Mutating a nanobody against UPF0235 protein BHW56_01470

A phenylalanine on a strand, near a leucine, a lysine and a loop glutamate, marks the site studied here on UPF0235 protein BHW56_01470 from Alphaproteobacteria. All structures and outcomes below are computed, and none has been tested in the laboratory.

Target, possibly one domain of the protein: MFYDTVAEGYVLRIRVTPNASKCGVSGTFSDSIGAVFLKISLISVPEKGKANQELIKYLAKTLHENKGSFSLLSGETDRCKKIFLQTAHSPETEEKLRQMEKMS

Starting nanobody: QVQLVESGGGLVQAGGSLRLSCAASGSGVSIGVAGWYRQAPGKQREVVATSRGLGRTNYADSVKGRFTISRDNDKNTVDLQMNNLKPEDTADYYCRALIDSASIPAKFYWGQGTQVTVSS

Predicted complex (target, then binder):
């Protein structure tokens, strides 16, 4: 799973691909220790801040969550990022998260 | 193990300033969403300031323009600069942060608190 349930929300592991032709989920990636990342292509150039802003906008729209509910936990300048979604736990949100792994 | 440790509290005259610091300890840790909270005697704990990353900060109305939250990701610290202090700012101040590490899932931690007393 690319996400973990934590107190007050979810931690998402995301690997971004900037300079893509369109924004969206493009599969999954497993690192050398077996951690699973959701791959997301972004149109923005890999300049600091632009890709992160596009990522948050995409996640907020896809998960039907307020952009303010998302925060960067790690990977500000790295392709592999952890994003915190602060929201009440719900089966609906978890189903949306699981469905994202199937998108590509 | 992961800990949050506050420092910088004390006694100060009204109109004065204090800088509180909250440091995250532990190997390979980083700070996500973080904030400062306070609890005056006989009152409920309330949010003072938060930093959510990406340059986002929020402040309680009672401290806007006087307090500034800042972070240093290299030192794993979150600071609260408190200026023009008032007796109403007297409270125990607590740091709370989402802390990520390679060895355990990210979770929220509280510090032990630091006391601020503002005299008239």
């Amino acid at each position: 799973m690319f996400y973990d349930t934590v107190a007050e929300g979810y931690v998402l592991r995301i690997r971004v691909t900037p300079n893509a032709s369109k924004c969206g989920v493009s599969g999954t990636f497993s690192d050398s220790i077996g951690a699973v990342f959701l791959k997301i292509s972004l149109i923005s150039v890999p300049e600091k801040g632009k890709a992160n802003q596009e990522l948050i906008k995409y996640l907020a729209k896809t998960l039907h969550e307020n952009k303010g509910s998302f925060s960067l936990l790690s990977g500000e300048t790295d392709r592999c990022k952890k994003i915190f979604l602060q929201t009440a736990h719900s089966p609906e949100t978890e189903e949306k998260l699981r469905q994202m792994e199937k998108m590509s | 193990q992961v800990q949050l440790v506050e420092s910088g509290g004390g006694l100060v005259q009204a109109g004065g300033s204090l800088r509180l610091s909250c440091a995250a300890s532990g190997s390979g840790v980083s700070i996500g969403v973080a904030g400062w909270y306070r609890q005056a005697p006989g009152k409920q704990r309330e949010v003072v300031a938060t930093s959510r990353g990406l340059g986002r900060t929020n402040y309680a109305d009672s401290v806007k323009g006087r307090f500034t939250i800042s972070r240093d990701n290299d030192k794993n610290t979150v600071d609260l600069q408190m200026n023009n202090l008032k007796p109403e700012d007297t409270a125990d101040y607590y740091c709370r942060a989402l802390i990520d590490s390679a060895s355990i899932p990210a979770k929220f931690y509280w510090g032990q608190g630091t006391q601020v007393t503002v005299s008239s």

Numbering runs sequentially along each chain and follows no antibody scheme. Every mutation is in the binder, and each mutant is made from and compared with the running best, at first the starting nanobody.

1. Q: Binder Gly53, in CDR2, has no steady contact with the target. What does p.Gly53Thr do? A: It is predicted to be beneficial and becomes the running best. Thr53 rests against target Leu72 and hydrogen-bonds to its backbone. A small polar side chain plausibly suits this strand, where backbone groups are within reach.

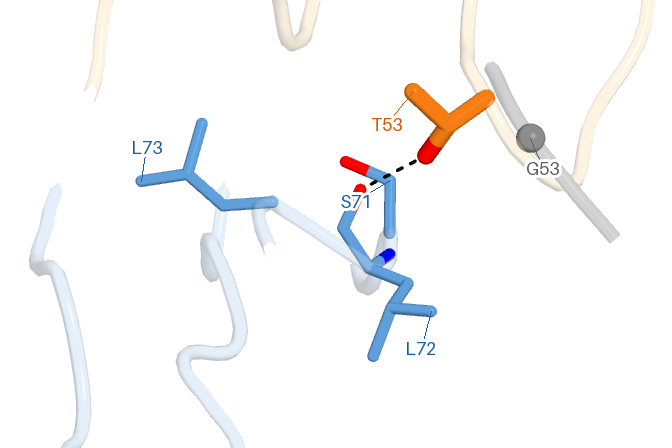
p.Gly53Thr beside target Ser71, Leu72 and Leu73, with the old side chain gray, the new one orange and target residues blue, as in all close-ups. Here and below, any dashes link polar atoms that lie close in one sampled model; the discussion ignores those that don't recur across predictions.

2. Q: In CDR3, Asp100 lies against target Leu73 and Lys82, with a salt bridge to the lysine and a hydrogen bond to Ser74. Phe108 contacts target Ala7 and Phe84. How does p.Asp100Gln + p.Phe108Arg fare? A: The pair is predicted to be strongly deleterious, and the binder cannot be placed with confidence. Losing either the negative charge or the aromatic ring could be responsible.

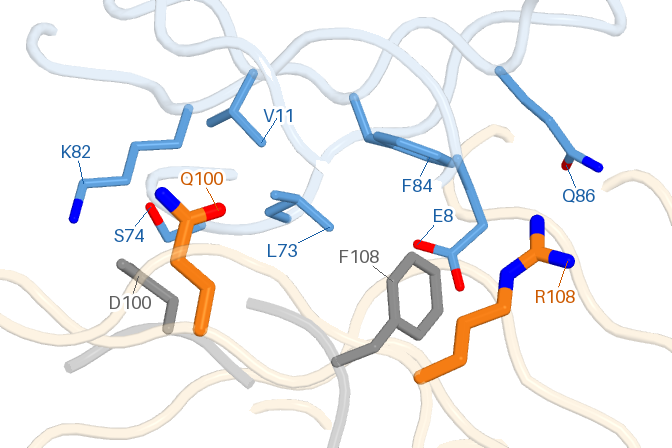
p.Asp100Gln + p.Phe108Arg near target Glu8, Leu73, Ser74, Lys82 and Phe84.

3. Q: Thr53 touches target Leu72 and bonds to its backbone. What follows from p.Thr53Ser? A: The change is predicted to be neutral, so Thr53 stays. Serine keeps both interactions, suggesting that threonine's methyl group adds little.

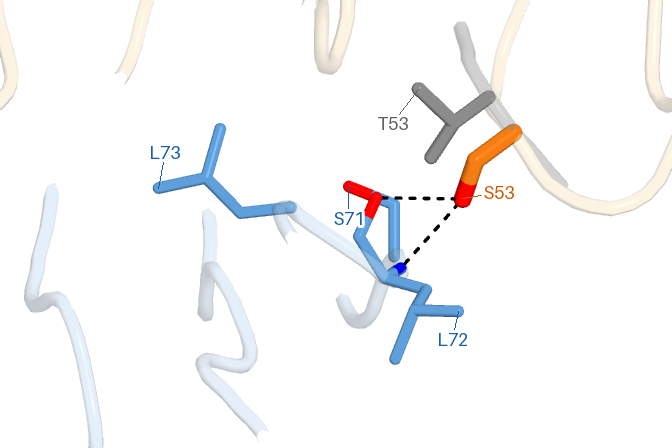
p.Thr53Ser beside target Ser71, Leu72 and Leu73.

4. Q: Ala106, in CDR3, grazes target Val6, Val11 and Leu73, while Phe108 meets target Ala7 and Phe84. What about p.Ala106Leu + p.Phe108Arg? A: This mutant is predicted to be strongly deleterious and yields no reliable complex. Arg108, a charge beside nonpolar groups, is shared with mutant 2 and is therefore suspect, though crowding by Leu106 is also possible.

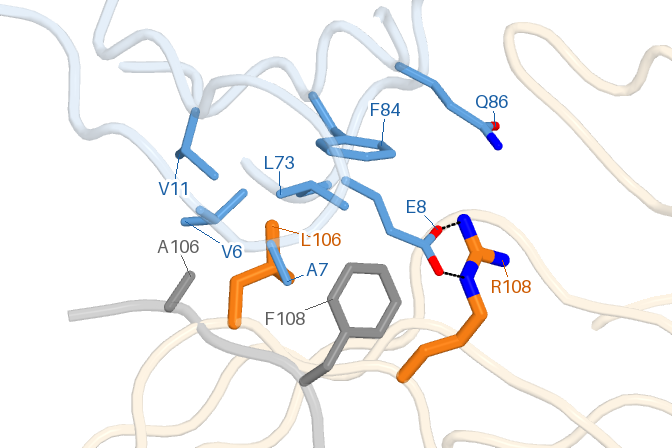
p.Ala106Leu + p.Phe108Arg near target Val6, Ala7, Val11, Leu73 and Phe84.

5. Q: In CDR2, Arg52 hydrogen-bonds to the backbone of target Gly68, and Thr53 to that of target Leu72. What is the effect of p.Arg52Ser + p.Thr53Asn? A: It is predicted to be neutral and is not kept. Ser52 only brushes target Ser71, and Asn53 has no steady partner. Both bonds go without evident cost, so neither seems indispensable; the contacts do not show what compensates.

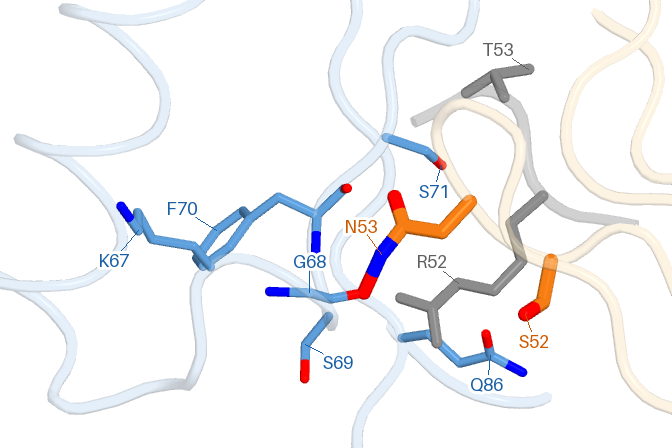
p.Arg52Ser + p.Thr53Asn near target Gly68, Phe70 and Ser71, with the old binder laid onto the new pose.

6. Q: Leu54, in CDR2, leans on target Leu72, whereas Ile104, in CDR3, makes no lasting contact. How does p.Leu54Asn + p.Ile104Arg compare? A: The pair is predicted to be beneficial, and both mutations enter the running best. Neither new residue steadily touches the target, so contacts do not explain the gain, and neither can be credited alone.

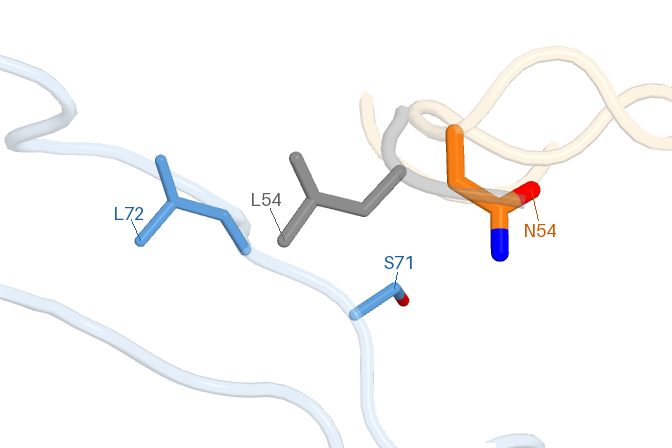
p.Leu54Asn beside target Ser71 and Leu72.

7. Q: Gly32, in CDR1, skims target Leu73. Thr53 bonds to target Leu72, and Asp100 to target Ser74 and Lys82. What comes of p.Gly32Pro + p.Thr53Ser + p.Asp100Val? A: The combination is predicted to be strongly deleterious, leaving the binding mode uncertain. Ser53 was tolerated alone, so the likelier causes are proline constraining CDR1 or valine removing the polar bonds of Asp100.

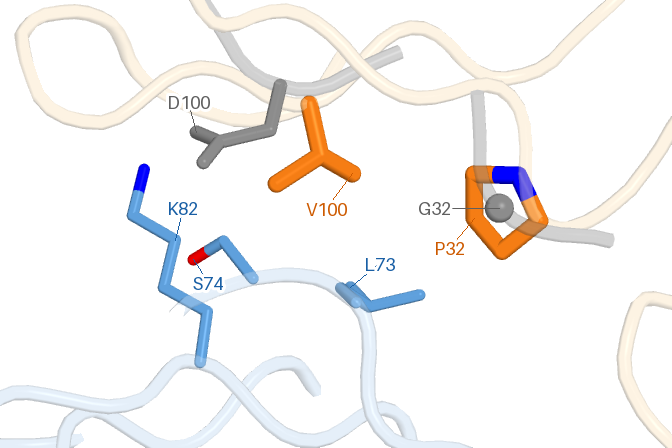
p.Gly32Pro and p.Asp100Val near target Leu73, Ser74 and Lys82.

8. Q: Ile31 in CDR1 lightly touches target Leu73, and Arg56 in CDR2 grazes target Gly68. Leu98, in CDR3, sits against target Val11, Leu73 and Phe84. What does p.Ile31Asn + p.Arg56Tyr + p.Leu98Val do? A: It is predicted to be strongly deleterious, with no dependable placement. The shorter valine may underfill the hydrophobic patch, but the other two mutations could also contribute.

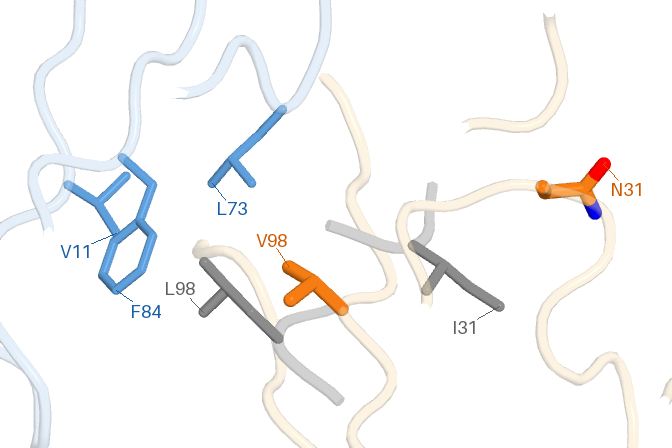
p.Ile31Asn and p.Leu98Val near target Val11, Leu73 and Phe84.

9. Q: Ser30, in CDR1, brushes target Leu73 and Ser74, close to where Asp100 pairs with target Lys82. How does p.Ser30Arg + p.Asp100Glu fare? A: This pair is predicted to be strongly deleterious, and no convincing complex emerges. Glutamate keeps the charge but may be too long for the same bonds. Alternatively, the bulky, positive Arg30 may fit poorly near the target's lysine.

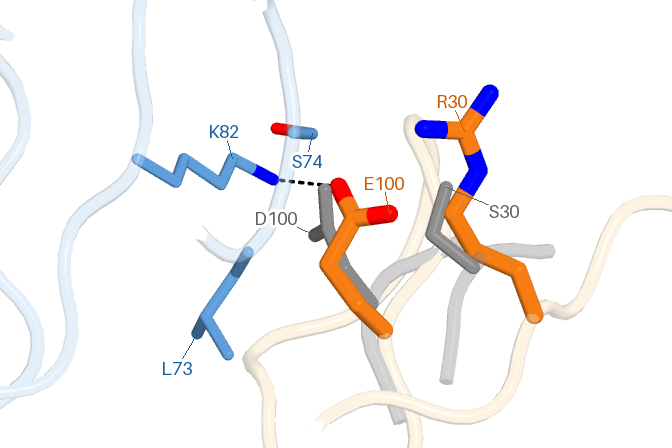
p.Ser30Arg + p.Asp100Glu near target Leu73, Ser74 and Lys82.

10. Q: Ile31 makes slight contact with target Leu73, as Ser101 in CDR3 does with target Lys82. What is expected of p.Ile31Val + p.Ser101Asn? A: The mutant is predicted to be beneficial and takes over as the running best. Val31 and Asn101 make the same faint contacts as before, which leaves the gain unexplained. A subtle change in loop shape is one possibility.

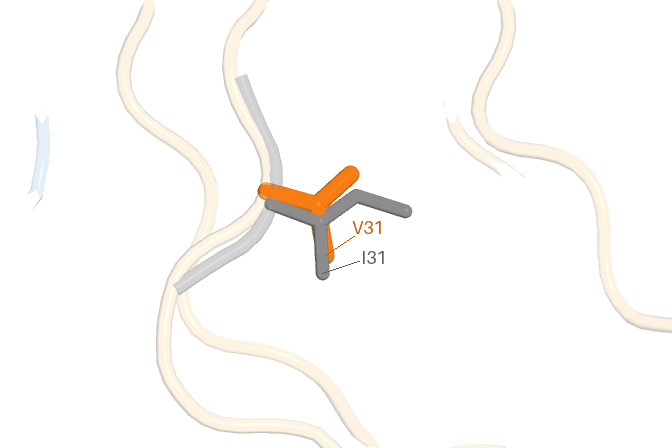
p.Ile31Val, with no target residue close enough to be drawn.

11. Q: In CDR3, Arg96 forms a salt bridge with target Glu8, Asp100 forms one with target Lys82, and Arg104 has no regular partner. What follows from p.Arg96Pro + p.Asp100Trp + p.Arg104Asn? A: The set is predicted to be strongly deleterious, and the binder finds no well-defined position. Removing both salt bridges is a likely cause, though proline may also distort the base of the loop.

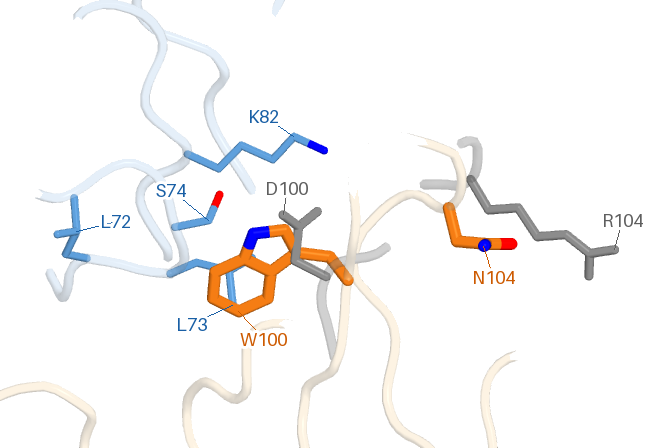
p.Asp100Trp and p.Arg104Asn near target Leu73, Ser74 and Lys82, with the mutant laid onto the earlier design's pose.

12. Q: Leu98 nestles against target Leu73 and Phe84. What does p.Leu98Phe do? A: On its own it is predicted to be strongly deleterious, with no trustworthy pose. Phenylalanine is also hydrophobic, so the problem is probably shape: a large, rigid ring may not fit where leucine does.

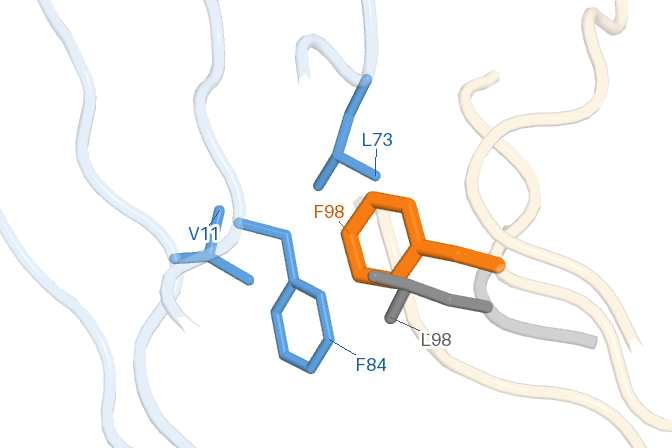
p.Leu98Phe beside target Val11, Leu73 and Phe84.

13. Q: Gly32 skims target Leu73, and Leu98 contacts both that leucine and target Phe84. How about p.Gly32Ala + p.Leu98Gly? A: Together they are predicted to be strongly deleterious, and the complex is left unresolved. Gly98 would leave the hydrophobic patch uncovered, although the methyl group added at binder position 32 may matter too.

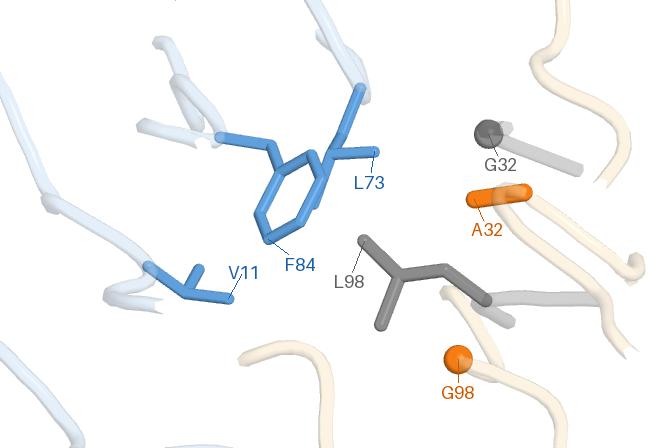
p.Gly32Ala + p.Leu98Gly near target Val11, Leu73 and Phe84.

14. Q: Asn101 just reaches target Lys82. What is the effect of the reversion p.Asn101Ser? A: It is predicted to be neutral, and the running best retains Asn101. Ser101 has no steady contact, so that light touch seems unimportant. This points to Val31 as the likelier source of the gain in mutant 10.

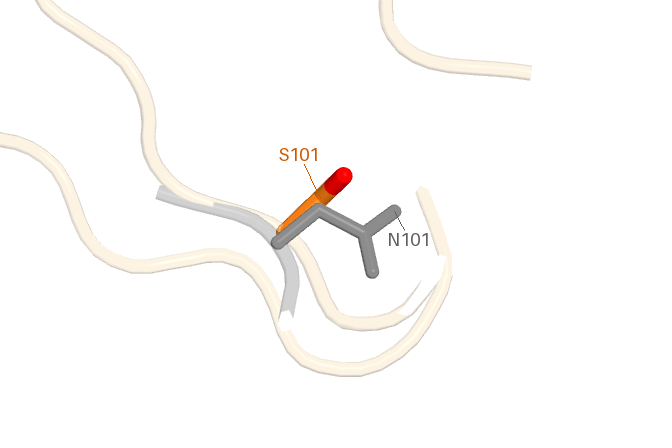
p.Asn101Ser, with no target residue close enough to be drawn.

15. Q: Phe108 lies against target Ala7 and Phe84. How does p.Phe108His compare? A: Histidine is predicted to be strongly deleterious. It contacts target Val6, Ala7 and Glu8 but no longer Phe84. The smaller, more polar ring apparently cannot replace the hydrophobic contact between the two phenylalanines.

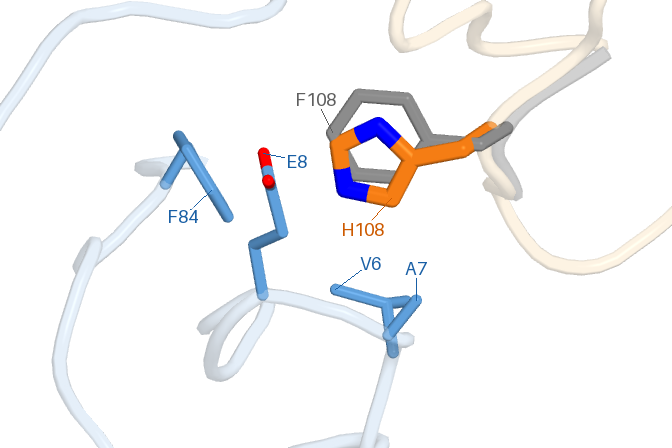
p.Phe108His beside target Val6, Ala7, Glu8 and Phe84.

16. Q: Gly32 has only a glancing contact with target Leu73. What comes of p.Gly32Tyr? A: The mutation is predicted to be strongly deleterious, even though Tyr32 reaches target Phe84 and binder Phe108 gains contact with target Glu8. The added contacts do not explain the loss. The position may need glycine's small size or backbone freedom, which would also fit the proline and alanine mutants.

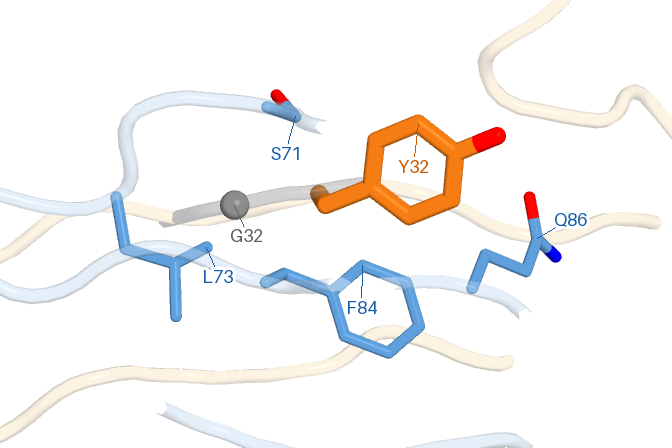
p.Gly32Tyr near target Ser71, Leu73, Phe84 and Gln86.

17. Q: Leu98 meets target Leu73 and Phe84, while Ala102, in CDR3, grazes target Ile33 and Lys82. What does p.Leu98Phe + p.Ala102Gly do? A: The pair is predicted to be strongly deleterious, again without a credible pose. Phe98 alone had this effect, and any flexibility from Gly102 does not rescue it.

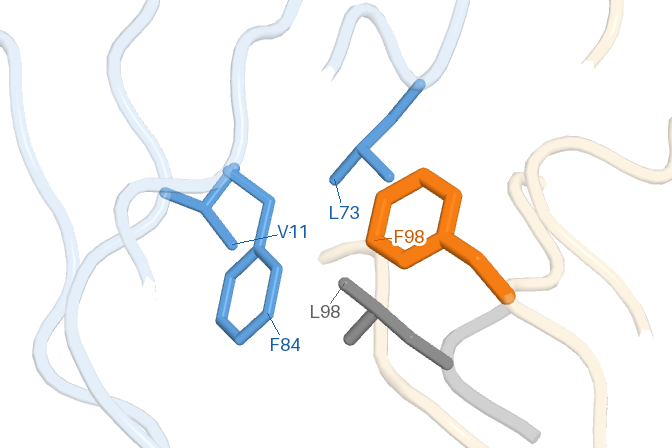
p.Leu98Phe beside target Val11, Leu73 and Phe84.

18. Q: Arg56 lightly touches target Gly68. What is expected of p.Arg56Asn? A: The swap is predicted to be neutral, so Arg56 remains. Asn56 makes no consistent contact, suggesting that this edge of the interface needs neither arginine's reach nor its charge.

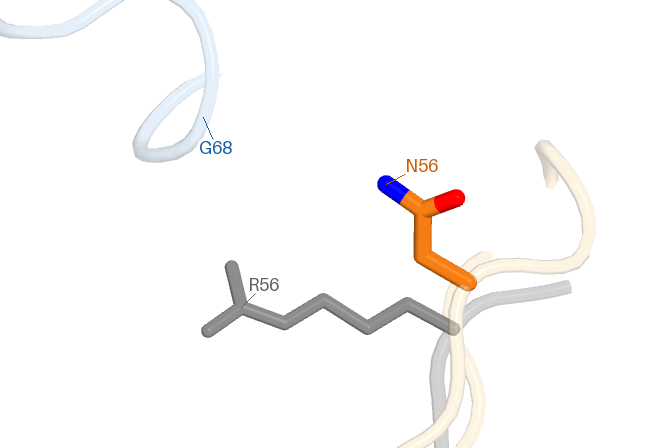
p.Arg56Asn near target Gly68.

19. Q: Arg52 hydrogen-bonds to target Gln86 and the backbone of target Gly68. Asn101 brushes target Lys82, and Phe108 contacts target Ala7 and Phe84. How does p.Arg52Asp + p.Asn101Ser + p.Phe108Trp fare? A: It is predicted to be beneficial and becomes the running best. Trp108 keeps both contacts and adds a hydrogen bond to the backbone of target Ala7. Asp52 only grazes target Gly68 and Ser71, and Ser101 has no steady partner. Elsewhere, binder Ser30 settles against target Ser74, while binder Asn54 meets target Ser71 and bonds to the backbone of target Phe70. Tryptophan's broad ring and NH group offer a plausible reason, but its effect cannot be separated from that of Asp52.

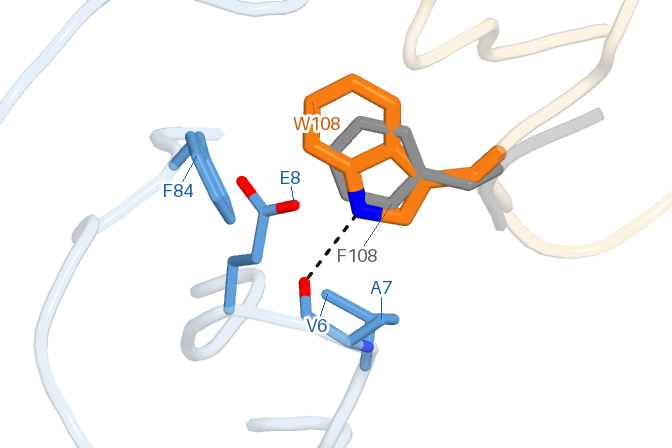
p.Phe108Trp beside target Val6, Ala7, Glu8 and Phe84.

Mutant 19 is the best design overall, predicted to be far better than the start and with a confidently modelled interface. It carries p.Ile31Val + p.Arg52Asp + p.Gly53Thr + p.Leu54Asn + p.Ile104Arg + p.Phe108Trp, with position 101 back to serine.

Final nanobody: QVQLVESGGGLVQAGGSLRLSCAASGSGVSVGVAGWYRQAPGKQREVVATSDTNGRTNYADSVKGRFTISRDNDKNTVDLQMNNLKPEDTADYYCRALIDSASRPAKWYWGQGTQVTVSS

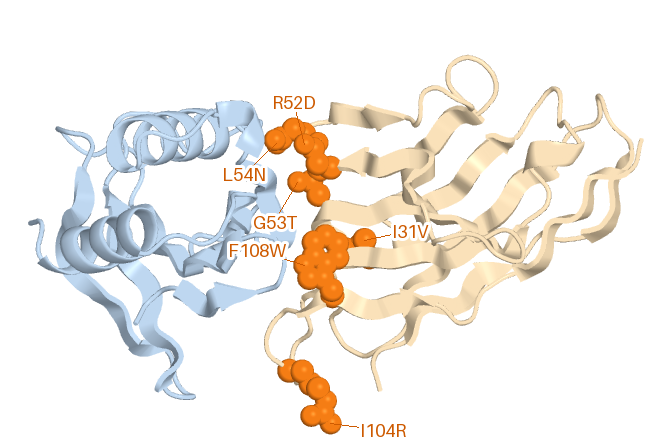
The whole final complex, with the target pale blue, the binder pale orange and side chains that differ from the start as orange spheres.

The predictions favor a binder that covers target Leu73 and Phe84 with well-fitted hydrophobic groups. That means leucine at binder position 98 and a large aromatic residue at 108, either phenylalanine or tryptophan, which can also bond to the backbone of target Ala7. Binder Val33 and Ala106 extend this cover over target Phe84 and Val11. Two charge pairs accompany it: binder Arg96 with target Glu8, and binder Asp100 with target Lys82, supported by a hydrogen bond to target Ser74. Both look worth keeping, although neither residue was mutated alone.

In CDR2, the predictions favor small polar residues along the target strand from Phe70 to Leu72, with threonine or serine at binder position 53 and asparagine at 54 in the best design. Binder positions 52, 56 and 101 appear more forgiving. The clearest things to avoid in the binder are phenylalanine at 98, histidine at 108 and tyrosine in place of Gly32. Shrinking Leu98, putting arginine at 108 and making other replacements of Gly32 or Asp100 are also disfavored, on the weaker evidence of combined mutations.